# Fitting a nanobody to a secreted protein from Paracoccaceae

A phenylalanine stands out in a loop of the target, a secreted protein from Paracoccaceae. The site around it mixes tyrosine rings with acidic side chains.

Target sequence: MRIAALIALVASPALGADDRPLSAEAFAALTTGRTITYSSGGIYYGTEQYLPGRRVIWTFGDYCQEGRWDARDDMICFTYEDDEAPSCWIFRRRADGLAAWDDDDPEGEPLVSTYQSRAPMACGPEVGV

Starting nanobody (VHH): QVQLQESGGGLVQAGGSLRLSCAGSGRISDLLLVAWFRQAPGKEREFVSSILMRNGRTVYRDSVKGRFTIARDNAANAVYLQMNSLKPEDTAVYYCAARRLSEISFYWGQGTQVTVSS

Folding the sequences together gives this model.
Amino acid sequence: MRIAALIALVASPALGADDRPLSAEAFAALTTGRTITYSSGGIYYGTEQYLPGRRVIWTFGDYCQEGRWDARDDMICFTYEDDEAPSCWIFRRRADGLAAWDDDDPEGEPLVSTYQSRAPMACGPEVGV
Amino acid sequence: QVQLQESGGGLVQAGGSLRLSCAGSGRISDLLLVAWFRQAPGKEREFVSSILMRNGRTVYRDSVKGRFTIARDNAANAVYLQMNSLKPEDTAVYYCAARRLSEISFYWGQGTQVTVSS
Repeated sequence: MRIAALIALVASPALGADDRPLSAEAFAALTTGRTITYSSGGIYYGTEQYLPGRRVIWTFGDYCQEGRWDARDDMICFTYEDDEAPSCWIFRRRADGLAAWDDDDPEGEPLVSTYQSRAPMACGPEVGV
Repeated sequence: QVQLQESGGGLVQAGGSLRLSCAGSGRISDLLLVAWFRQAPGKEREFVSSILMRNGRTVYRDSVKGRFTIARDNAANAVYLQMNSLKPEDTAVYYCAARRLSEISFYWGQGTQVTVSS
């Protein structure tokens, strides 16, 4: 069992005044090569694997969907094979990860990252069952 | 808690069609997603299709794309799986499953048998 350092939780929230949306370059630097789990309201929402070339794989725990992201203005927009319209999000860095607001509901409950690793997602017919 | 009931299964010849229905005890529009899974004898349960209730986005396993269509009817409080061009390999018990935004686990129906004869 690897014990993660818990101590950094006393970080400086006073620095939150610099809470600007992530640029494409900053987002790529924080995500590419990682598999990141997001939660909404403290409950698992879904998992995204970020691949080189701005490629992604997403799951709600049901099945994996392949897609891509690009940047538009202050947003990161995702397009998946089964969806013709992009899903755009405003991402911000937090002391312990990432937070994302839906462009269609920018004052709503954000997604927050709760776990990340460099391991690829297991994708197949039994994923999330 | 969510209670789900499947219907519409049965015996059909290869090349035929069936329409499965999944009815919920609560409003299905409040769910995060509704999905169909299937399990053939001696096999692991596998994903078939899902629909995201917020915006209607659908996902299909590759082997059913173009043959199966998942759809929701919020007025009827149901999700349907239209299965066309059925093959013997589609023979399985089909389960409706749903996930609420507030939970990580799926709620499962009892299953409905689909048997495709050659």

Every verdict on binding here comes from a predicted interface, so structures and outcomes alike are computed rather than measured. Residues are numbered sequentially along each chain, not by an antibody scheme. Each trial edits the binder and is compared with the running best, initially the starting design.

## The binder's CDR loops

Trial 1. What happens when L32F puts an aromatic ring in CDR1?

Prediction: The edit is expected to reduce affinity. Neither version settles into a reliable pose, so contacts cannot explain the result.

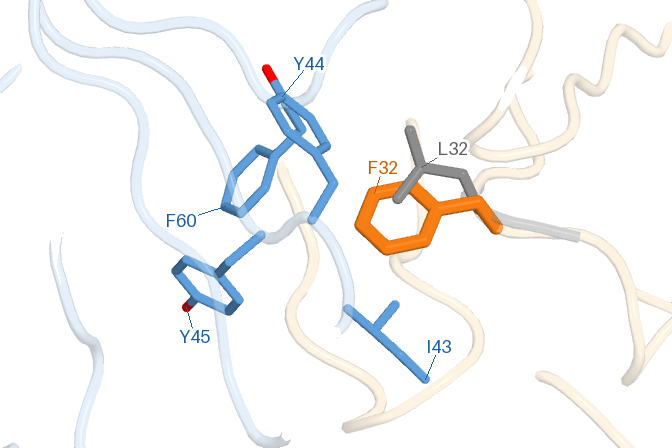
L32F near target I43, Y44, Y45 and F60, with the old binder laid onto the new pose, the old side chain gray, the new one orange and target residues blue. Dashes in these pictures mark polar contacts in a single prediction; some don't hold up in repeat predictions, and the text doesn't count them.

Trial 2. How does R57Q, which removes a positive charge from CDR2, affect the design?

Prediction: It is predicted to impair binding. An acidic site may prefer arginine, but with both poses uncertain this is only an inference.

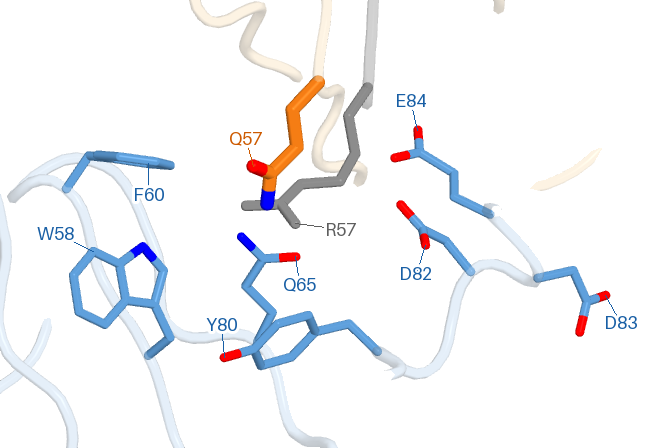
R57Q near target W58, F60, Q65, Y80 and D83.

Trial 3. What follows when S50G strips a small side chain from CDR2?

Prediction: The modelled interface deteriorates. Glycine loses a hydroxyl and frees the backbone, though no dependable pose shows whether either matters.

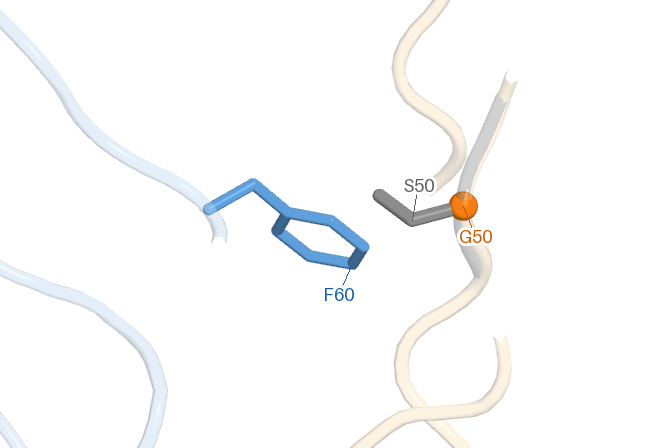
S50G near target F60, with the old binder laid onto the new pose.

Trial 4. What do L33M in CDR1, T58N in CDR2 and S102V in CDR3 do together?

Prediction: They are expected to reduce affinity. The binder's placement is still uncertain, and no edit can be blamed alone. The starting design remains the running best.

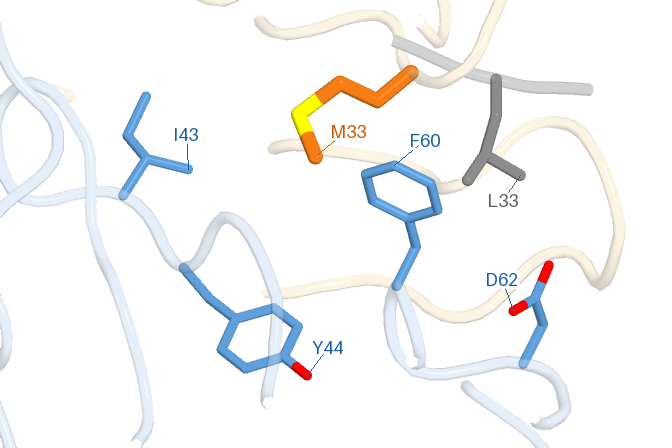
L33M near target I43, Y44, F60 and D62.

Trial 5. What about T58K in CDR2 with I104E and F106Y in CDR3?

Prediction: The modelled interface improves greatly, and all three edits enter the running best. A credible pose emerges, with binder E104 against target Y44 and binder Y106 against target D62. Binder K58 makes no lasting contact. More polar side chains in CDR3 may suit these neighbours, but the trial does not separate the edits.

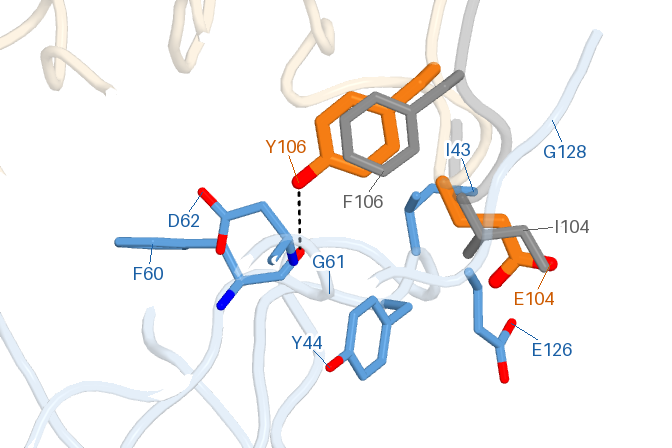
F106Y and I104E near target I43, Y44, F60, G61 and D62.

## Around the target's tyrosines and aspartates

Trial 6. How does the design respond to R54Y in CDR2 with E104M and Y106R in CDR3?

Prediction: The combination is predicted to impair binding and is dropped. Binder position 54 trades its salt bridge with target D102 for hydrogen bonds to D102 and Y45, and rests against Y45. Binder M104 still meets target Y44, while binder R106 forms a salt bridge with target D62 and a hydrogen bond to the backbone of G61.

Elsewhere, binder R57 gains contact with target F60, and binder L101 leaves target Y45. The losses may outweigh the gains, so attractive new bonds are no guarantee of a better model.

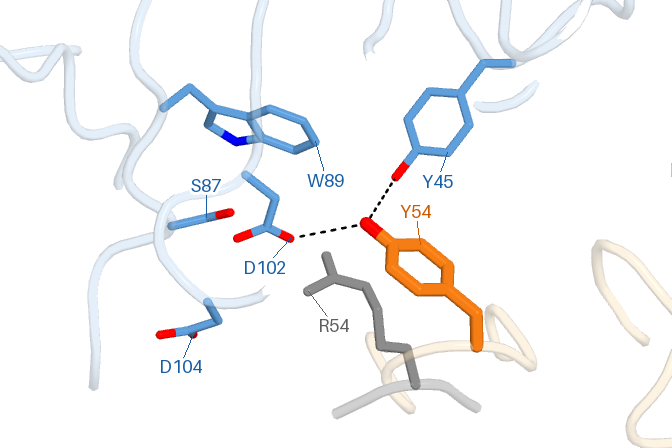
R54Y near target Y45, W89 and D102.

Trial 7. What does the extra methyl group of S50T do in CDR2?

Prediction: Affinity is expected to fall, so serine stays. Binder S50 grazes target D62, whereas threonine holds no steady contact, although binder R57 gains a hydrogen bond to target Q65. Since glycine also fared worse, serine may suit the local structure, but the contacts say little.

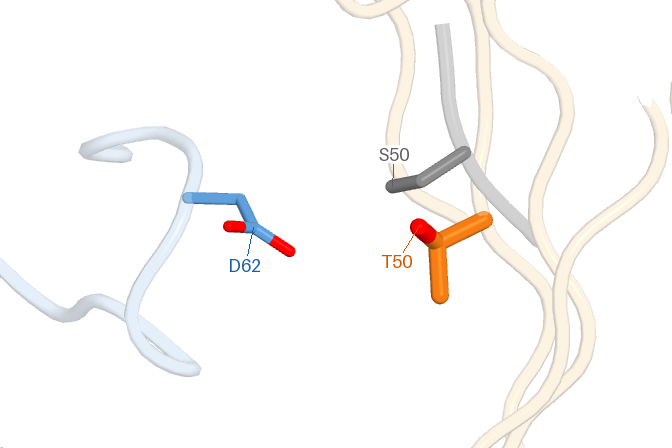
S50T near target D62.

Trial 8. What changes when S102M places a long, nonpolar side chain in CDR3?

Prediction: The modelled interface deteriorates, and the edit is left behind. Serine brushes target I43, and methionine only skims S40, G41 and I43. Meanwhile, binder R57 loses its packing against target D83, and binder K65 loses its salt bridge with target E81. The added bulk may shift the binder at the expense of contacts elsewhere.

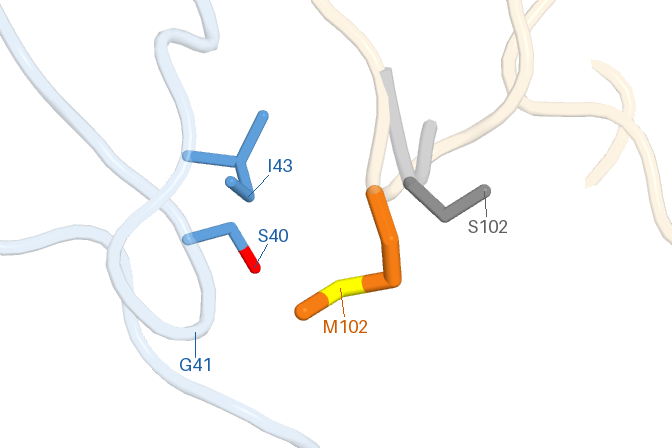
S102M near target S40, G41 and I43.

## CDR1 and neighbouring CDR2

Trial 9. What is the effect of a ring introduced into CDR1 by S29F?

Prediction: Expected affinity is about the same, and the running best keeps serine. Neither side chain engages the target consistently, which probably explains the indifference.

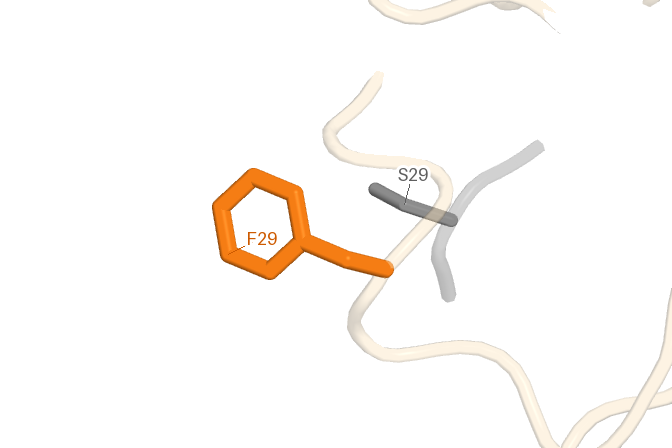
S29F, with no target residue close enough to be drawn.

Trial 10. How does L32F in CDR1 fare on the present running best?

Prediction: It is expected to enhance affinity and is carried forward. Leucine lies against target Y45, while phenylalanine reaches both Y45 and F60, plausibly bridging the aromatic patch. Binder R57 also gains a hydrogen bond to target Q65, though binder R99 loses its bonds to the backbone of target Y45 and F60.

The same edit was unfavourable in trial 1. The ring apparently helps only once other residues position the binder to use it.

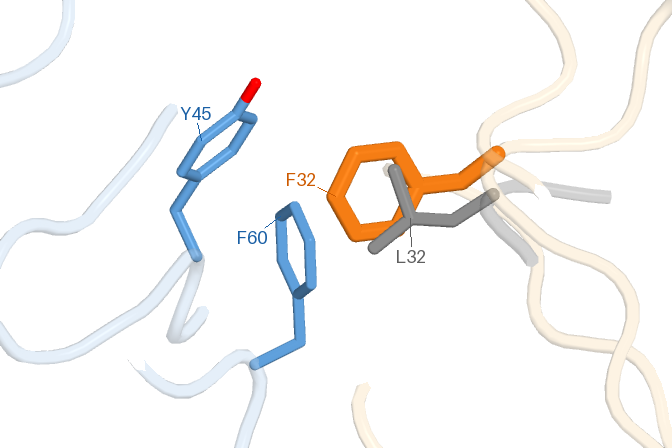
L32F near target Y45 and F60.

Trial 11. What results when R54K exchanges one positive side chain for another in CDR2?

Prediction: The swap is predicted to improve binding, and K54 joins the running best. Both residues form a salt bridge with target D102. Lysine's smaller charged tip may fit more easily, but the contacts do not reveal the cause.

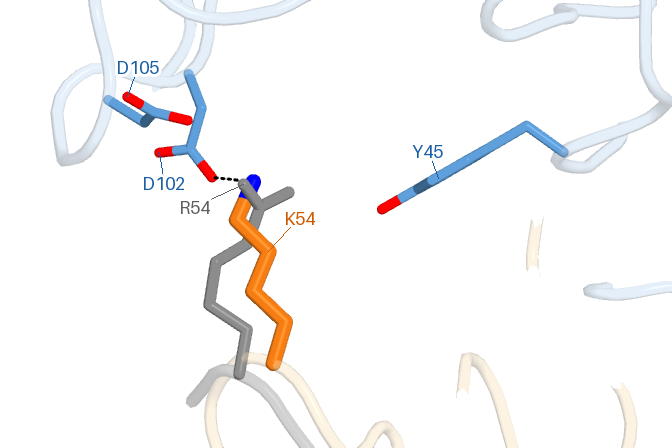
R54K near target Y45, D102 and D105.

## Around the target's F60 loop

Trial 12. What happens when V59H brings a polar ring into CDR2?

Prediction: The modelled interface deteriorates sharply, so valine stays. Binder V59 nestles among target F60, Y63 and Q65, and with histidine the binder can no longer be placed reliably. This spot probably calls for a compact, nonpolar side chain.

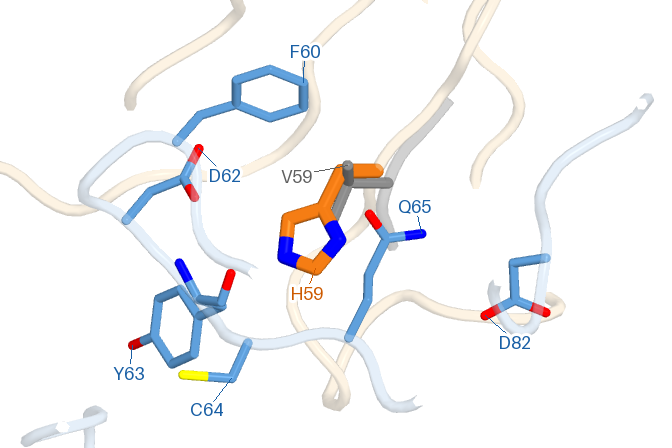
V59H near target F60, D62, Y63 and Q65.

Trial 13. And if R57V makes a nearby CDR2 side chain short and nonpolar?

Prediction: This is expected to reduce affinity greatly, and arginine is retained. Binder R57 lies along target F60, Y80 and D83, hydrogen-bonds to Q65 and forms a salt bridge with D83. With valine, the pose becomes uncertain. Glutamine was also disfavoured, suggesting that reach and positive charge matter together.

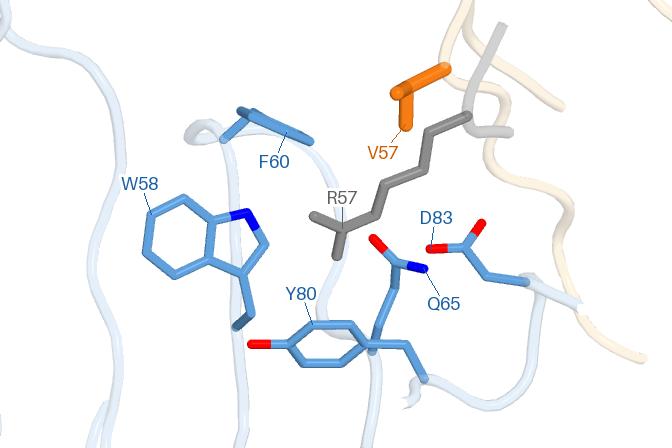
R57V near target W58, F60, Q65, Y80 and D83.

Trial 14. What comes of V59W in CDR2 with R99M and E103A in CDR3?

Prediction: The set is predicted to impair binding severely and is discarded. Beforehand, binder V59 sits against target F60, Y63 and Q65, binder R99 bonds to the backbone of target Y44, and binder E103 lightly touches target I43. Afterwards, no trustworthy pose remains. Crowding by tryptophan would agree with the histidine result, but either CDR3 edit could contribute.

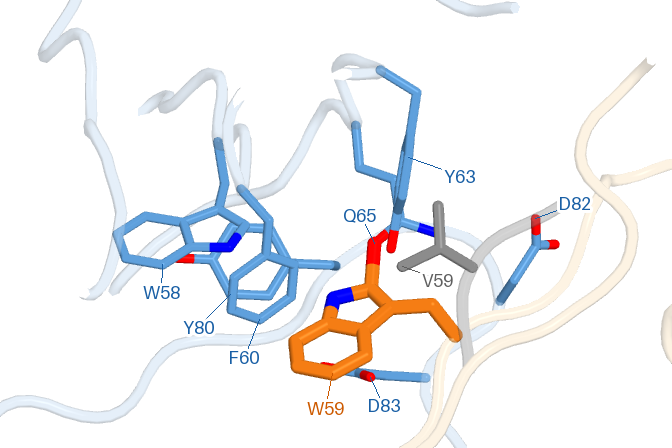
V59W near target F60, Y63, Q65 and Y80.

Trial 15. What does Y106S do in CDR3, keeping a hydroxyl without the ring?

Prediction: A large loss of affinity is expected, so tyrosine stays. Binder Y106 both leans on target D62 and hydrogen-bonds to it, while the serine variant has no clear placement. Serine is probably too short to do either job.

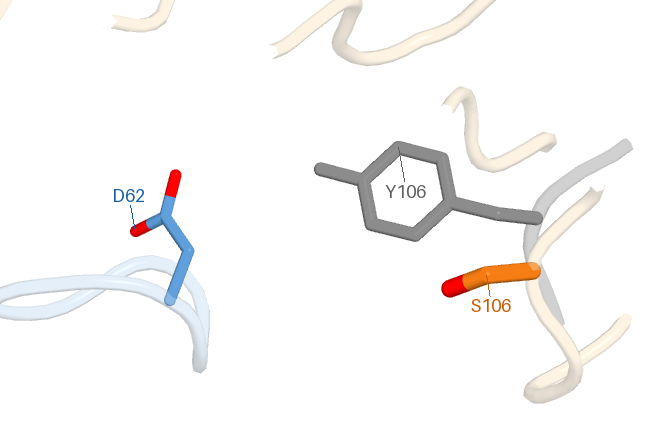
Y106S near target D62.

## The whole interface

The overall best is the design from trial 11, carrying L32F, R54K, T58K, I104E and F106Y. Its interface is modelled with confidence, and its predicted binding is far better than that of the start.

Final sequence: QVQLQESGGGLVQAGGSLRLSCAGSGRISDLFLVAWFRQAPGKEREFVSSILMKNGRKVYRDSVKGRFTIARDNAANAVYLQMNSLKPEDTAVYYCAARRLSEESYYWGQGTQVTVSS

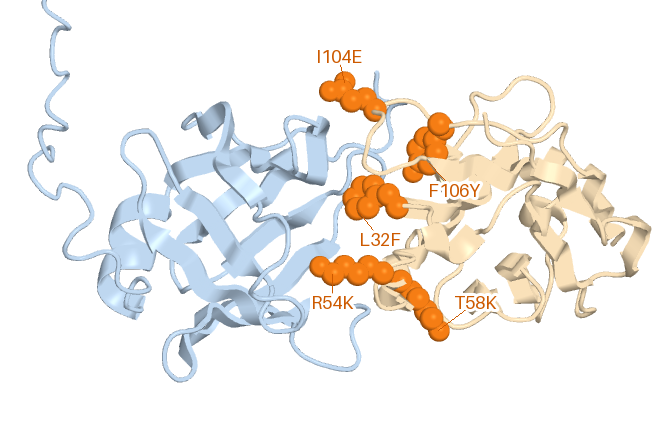
The final complex, with the target pale blue, the binder pale orange and the side chains that differ from the start as orange spheres.

The predictions favor a binder that surrounds target F60, here with F32, L33, L52, R57 and V59. Position 32 benefits from an aromatic ring once the pose is established, 57 suits a long, positive side chain, and 59 a compact, nonpolar one. The binder's framework extends this surface, with F37 and F47 against target D62, and F47 and R61 against target Y63.

Around that core, they favor positive charges facing acids: binder K54 with target D102, and binder K65 with target E81 and D82. In CDR3, tyrosine is preferred at 106, while binder R99 and E104 engage target Y44 and binder L101 meets target S40 and Y45. The models argue against larger rings at binder position 59, shorter neutral residues at 57, serine at 106, methionine at 102, and glycine or threonine at 50.